The starting design is an 80-residue minibinder that lays two helices against a largely helical face of an acyl carrier protein from Streptomycetaceae. Every structure and outcome here is computed, and none is measured.

Target sequence: MNSLYEPIKKCVVEHFNIPADVIHPDITLEDLGLDSLAVVELVCVLKDELGLRAPAGEELASLRNTFGQAVAVVERAQEATGTPVQPATGEPVPSA

Starting binder: SPAVRAELRRLERRVRRILRRRARKKGMTVEVTLRPDGGEFAVLRIVFRRGRRVTVYRYRGRIAQLMSEITKVVYRLALQ

Modelled complex:
Amino acid sequence: MNSLYEPIKKCVVEHFNIPADVIHPDITLEDLGLDSLAVVELVCVLKDELGLRAPAGEELASLRNTFGQAVAVVERAQEATGTPVQPATGEPVPSA
Amino acid sequence: SPAVRAELRRLERRVRRILRRRARKKGMTVEVTLRPDGGEFAVLRIVFRRGRRVTVYRYRGRIAQLMSEITKVVYRLALQ
Repeated sequence: MNSLYEPIKKCVVEHFNIPADVIHPDITLEDLGLDSLAVVELVCVLKDELGLRAPAGEELASLRNTFGQAVAVVERAQEATGTPVQPATGEPVPSA
Repeated sequence: SPAVRAELRRLERRVRRILRRRARKKGMTVEVTLRPDGGEFAVLRIVFRRGRRVTVYRYRGRIAQLMSEITKVVYRLALQ
């Protein structure tokens, strides 16, 4: 049961050139300087480099999420049934 | 509007970077342009190619709302 915190943090440091020492669980994505498009880019990087399943886009859209919350959203997406999320609109969204 | 054009070029490069990474994983190439269209609008054009297959996406939107709308388009094309 490995946390994805450190691998994801490494991707953020390397891809966005964000110093590792400013990244902690309580910093918001906004305070890291990540806009909504940057968050989409991060998810692409996680999928391509770490083989992770992408969470629903709405779950990561909020720039007020903390980094810890973003990691938890990604971790939760890996624990699904192993079936890709269907385009079933029953998933609650608001993208936040 | 030189500042606006500069912002559009930066956004164009960011979108291209994201979509090119995804396209290469799927054996495709992608071209992205983002150009002003009138004083308040811009047009995003995205062309994917795989062999002889070409898929074109066009979106025209207000520059003031462009980040939000482009984010939605890029999310769908890259992650869905």

Binder helix 1 supplies the charge: R14 pairs with target D35, R17 with target E41, and R21 with target D48 and E49, while I18 rests on target L37 and E41. Helix 2 does most of the packing, with M67, T71, V74, Y75 and L79 running along the target from D35 to C44. Each design is compared with the baseline, the best sequence so far.

## Design 1: V15N/I18L/A78E

With V15N/I18L/A78E, predicted binding deteriorates sharply versus the starting design. No reliable pose emerges, so there are no new contacts to read. In the baseline, binder V15 and A78 graze target L37 and C44, respectively. Polar replacements may suit those nonpolar neighbours poorly, but their effect cannot be separated from reshaping binder I18.

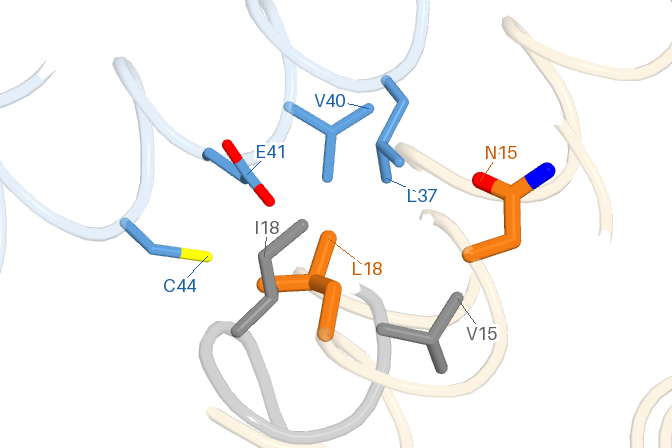
I18L and V15N beside target L37, V40, E41 and C44, with old side chains gray, new ones orange and target residues blue. In every panel, a dashed line is a polar contact in that particular model; some don't hold up in repeat predictions, and the text doesn't count them.

## Design 2: T71A

The T71A variant is predicted to perform better than the baseline. Binder T71 hydrogen-bonds to target S36; alanine gives up that bond but keeps the packing. Binder V15 and M67 now settle on target L37, and binder Y75 reaches target V43 while losing its bond to the G57 backbone. The smaller side chain probably lets the helices seat more snugly. T71A becomes the baseline.

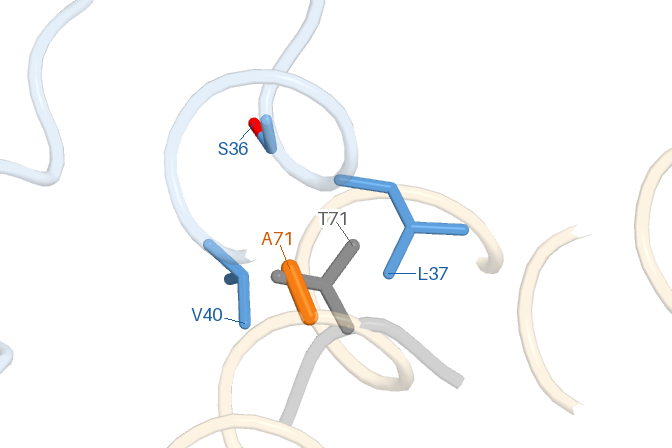
T71A with target S36, L37 and V40.

## Design 3: L79F

L79F lowers the expected affinity relative to the baseline. Binder L79 sits against a hydrophobic patch formed by target V43, C44 and A54. Phenylalanine keeps those partners and adds target K47, so lost contacts do not explain the decline. The rigid ring may simply fit less comfortably.

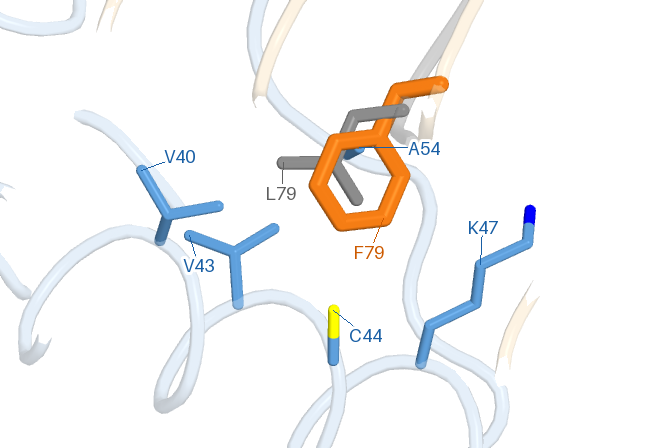
L79F near target V43, C44, K47 and A54, with the old binder superposed on the new pose.

## Design 4: Y59F/K72Q/L79F

With Y59F/K72Q/L79F, modelled binding weakens. Binder position 59, on strand 3, has no persistent target contact before or after, while Q72 picks up target L60. Binder F79 again adds target K47 to the leucine's partners. Since L79F is unfavourable alone, it plausibly contributes here.

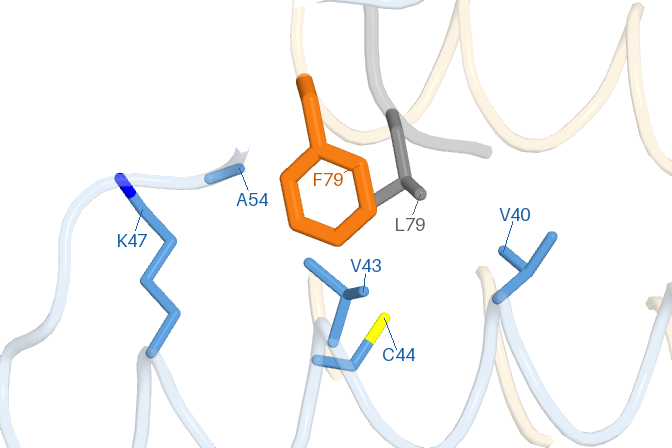
L79F among target V40, V43, C44, K47 and A54.

## Design 5: L11I/I18M/R21H

The L11I/I18M/R21H variant is computed to perform on par with the baseline. Binder position 11 still only brushes target L37, and M18 extends the isoleucine's footprint to target V40 and C44. Binder H21 replaces the salt bridge to target D48 with a hydrogen bond, and binder K25 leaves that aspartate. Extra packing may offset weaker charge pairing. The substitutions are not kept.

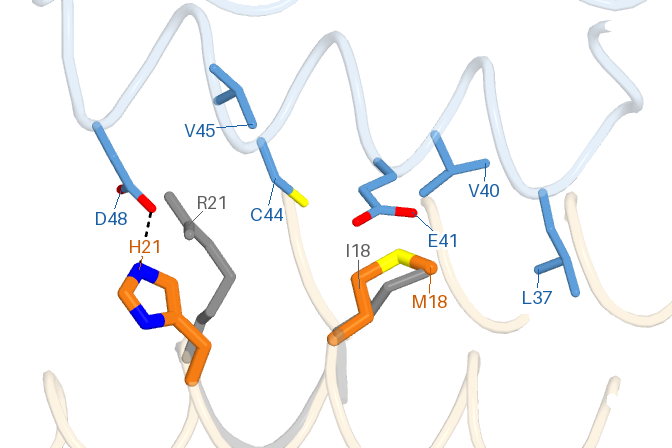
I18M and R21H facing target L37, V40, E41, C44 and D48.

## Design 6: L11P/I18F/R21F

L11P/I18F/R21F greatly reduces predicted affinity. Binder F18 reaches target V40 and C44 but leaves L37, and binder F21 loses the arginine's hold on target D48. The bridge from binder R17 to target E41 also goes. P11 makes no lasting contact and, lacking a backbone NH, may distort binder helix 1. Any of these could contribute.

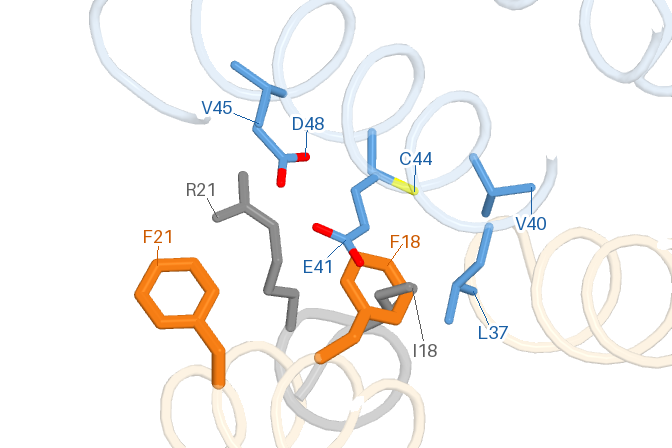
I18F and R21F with target L37, V40, E41, C44 and D48.

## Design 7: R21A/K25R/L79Q

With R21A/K25R/L79Q, computed binding falls far below the baseline. Binder A21 no longer reaches target D48, although R25 takes over the salt bridge. Binder Q79 abandons the hydrophobic patch to hydrogen-bond with the target P55 backbone. The pose shifts, lifting binder A71 off target S36. The new polar contacts apparently cannot make up for what is lost.

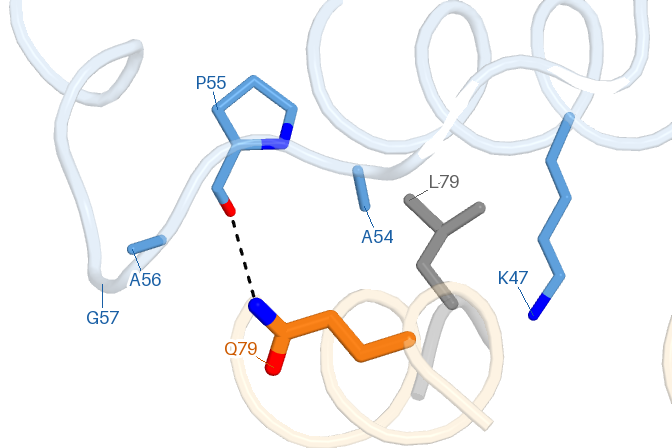
L79Q near target K47, A54 and P55, with the old binder overlaid on the new pose.

## Design 8: R17M/R21G/L79I

The R17M/R21G/L79I variant is predicted to perform worse than the baseline. Removing the binder's arginines eliminates their bridges to target E41 and D48, and glycine may also loosen the helix. Binder I79 keeps target V43 and A54, loses C44, and bonds through its backbone to K47. Both charge and packing change, so neither can be singled out.

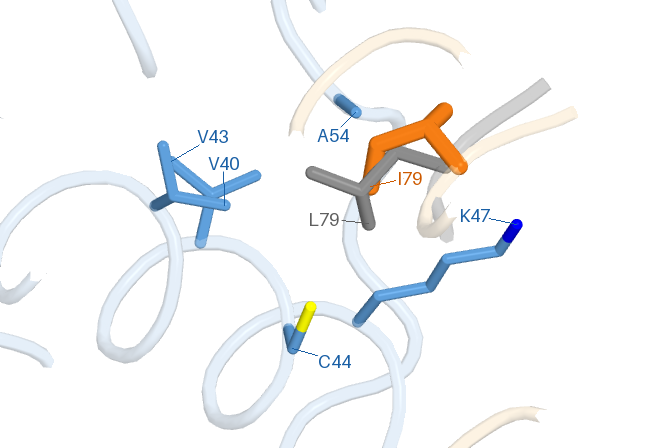
L79I beside target V43, C44, K47 and A54.

## Design 9: Y59F

Y59F alone sharply decreases modelled affinity. Binder Y59 has no stable target contact, whereas F59 meets G90 near the target's C terminus in a shifted pose. Binder V15 and V74 lose their packing against target L37, as does binder R21 against target D48, though other contacts form. Why removing one hydroxyl does so much is not evident from the contacts.

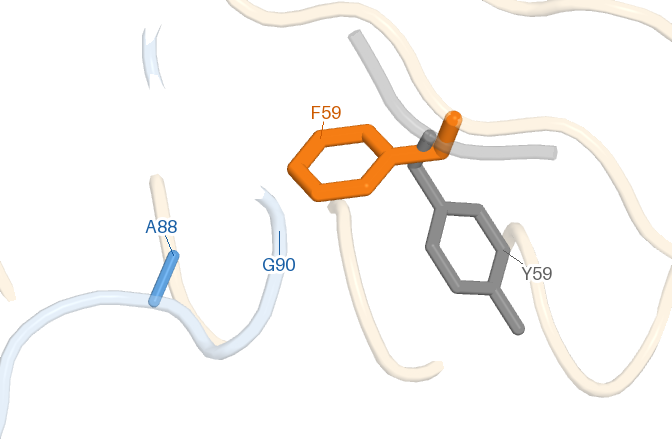
Y59F with target A88 and G90, the old binder superposed on the new pose.

## Design 10: L79E

With L79E, expected binding deteriorates severely. Where leucine nestles against target V43, C44 and A54, glutamate only skims K47 and the stretch from A54 to G57. The binder shifts, and its A71 leaves target S36. A carboxylate is costly to strip of water, and this single substitution suggests that the patch needs a nonpolar partner.

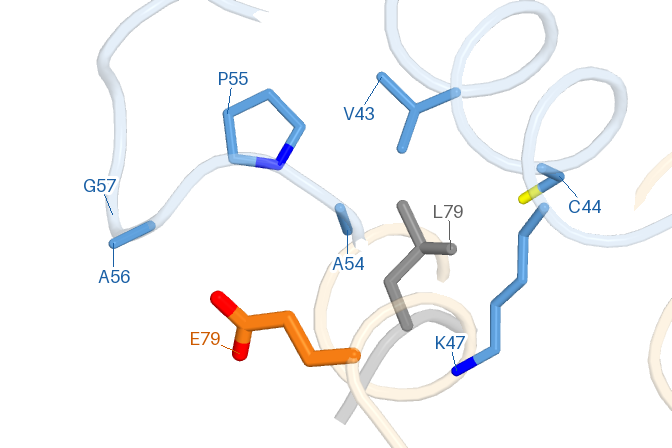
L79E with target V43, C44, K47 and A54 through G57.

## Design 11: R14Y

The R14Y variant performs about as well as the baseline in the predictions. Binder Y14 loses the salt bridge to target D35 but stays on L37, and it packs against and hydrogen-bonds to target E41 and A38, the latter through the backbone. Binder I70 also gains target L37. This looks like an even exchange, and the baseline retains arginine.

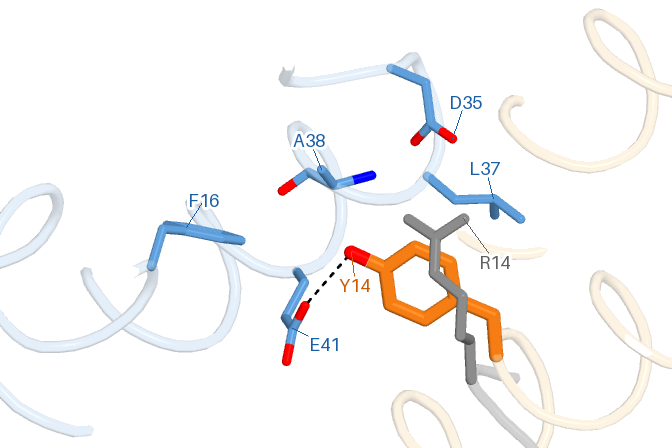
R14Y among target D35, L37, A38 and E41.

## Design 12: Y75L

Y75L causes a large drop in computed affinity. Binder Y75 spans target V40, V43, A56 and G57 and hydrogen-bonds to the P55 backbone. Leucine keeps only V40 and G57, and binder V15 and M67 come away from target L37. Tyrosine's reach and hydroxyl probably let it grip the target's helix and neighbouring loop together, though their separate contributions are unknown.

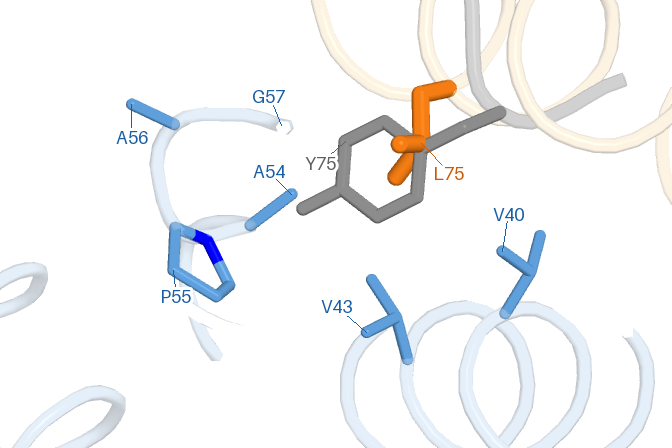
Y75L against target V40, V43 and A54 through G57.

## Design 13: I18Y/M67K/Q80Y

With I18Y/M67K/Q80Y, predicted binding is far weaker than the baseline's. The binder cannot be placed with confidence. Its I18 and M67 both touch target L37 in the baseline, so a bulky ring or a new charge could disrupt that cluster. Binder Q80 has no lasting contact to lose, but its replacement cannot be ruled out.

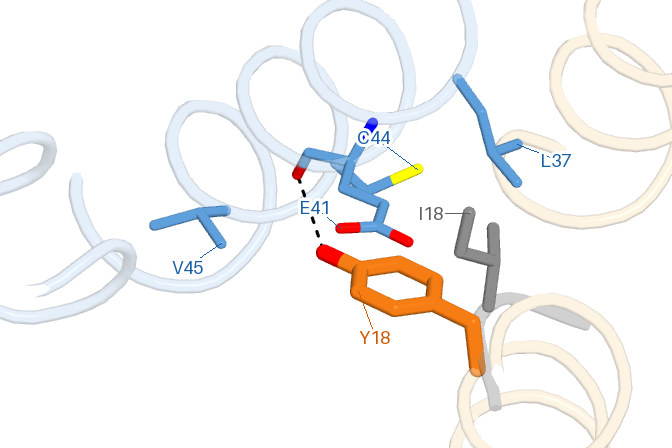
I18Y near target L37, E41, C44 and V45.

## Design 14: Y59F/G61L/R76A

The Y59F/G61L/R76A variant is modelled to perform better than the baseline. None of these binder positions holds a target contact before or after; the visible gain is a hydrogen bond from binder Q80 to the target P55 backbone. The effect is presumably indirect, perhaps through leucine stiffening strand 3 or alanine altering how helix 2 sits. Y59F is very unfavourable alone, so context evidently matters, but no single substitution can be credited. All three join T71A in the baseline.

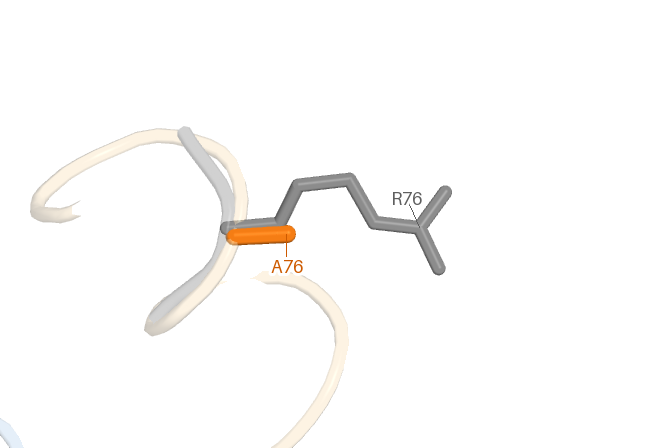
R76A on the binder, with no target residue near enough to draw.

## Design 15: V15A

V15A leaves expected affinity roughly matched to the new baseline. Either side chain at this binder position only grazes target L37, so trimming the valine probably removes little useful surface. V15 stays.

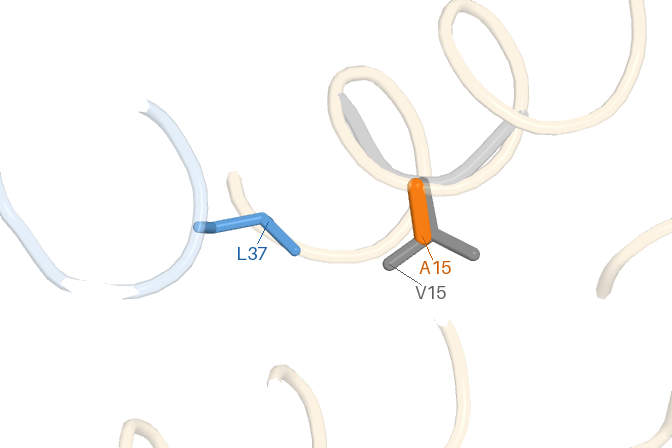
V15A beside target L37, with the old binder overlaid on the new pose.

## Design 16: K72L

With K72L, predicted binding holds about steady. Leucine turns the lysine's glancing contact with target L60 into proper hydrophobic packing. Meanwhile, binder R22 loses its contact with target C44 and its salt bridge to D48. The changes may cancel, and K72L is not carried forward.

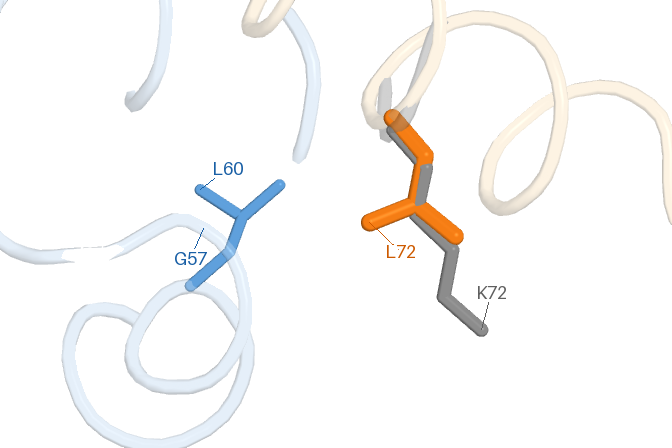
K72L with target G57 and L60.

## The final design and what the target wants

The best design overall is design 14, which carries Y59F/G61L/T71A/R76A. It is predicted to bind far better than the start, with a confidently modelled interface.

Final binder: SPAVRAELRRLERRVRRILRRRARKKGMTVEVTLRPDGGEFAVLRIVFRRGRRVTVYRFRLRIAQLMSEIAKVVYALALQ

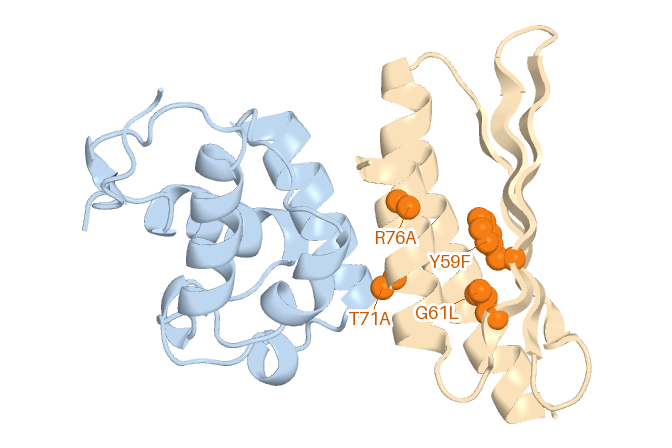
The final complex, with the target pale blue, the binder pale orange and side chains that differ from the start as orange spheres.

The predictions favour a close-fitting nonpolar face over target L37, V40, V43 and C44, built from binder I18, M67, I70, V74, Y75 and L79. The clearest preferences lie on binder helix 2. Position 71 does better with alanine than threonine opposite target S36. Position 75 favours tyrosine, which reaches the target loop, over leucine. Position 79 favours leucine over a larger ring and, much more strongly, over an acid.

Along binder helix 1, the predictions favour polar partners for the target's acidic residues, notably R17 for target E41 and R21 for target D48 and E49. The evidence for those arginines comes only from combined substitutions, and individual salt bridges appear replaceable: designs with hydrogen-bonding Y14 or H21 hold level. Alanine at binder position 15 and leucine at 72 are also tolerated.

The predictions argue against charge at binder position 79 and shortening Y75, and more tentatively against proline or glycine in helix 1. Positions away from the interface deserve care too, since Y59F appears in both a much poorer design and the best one.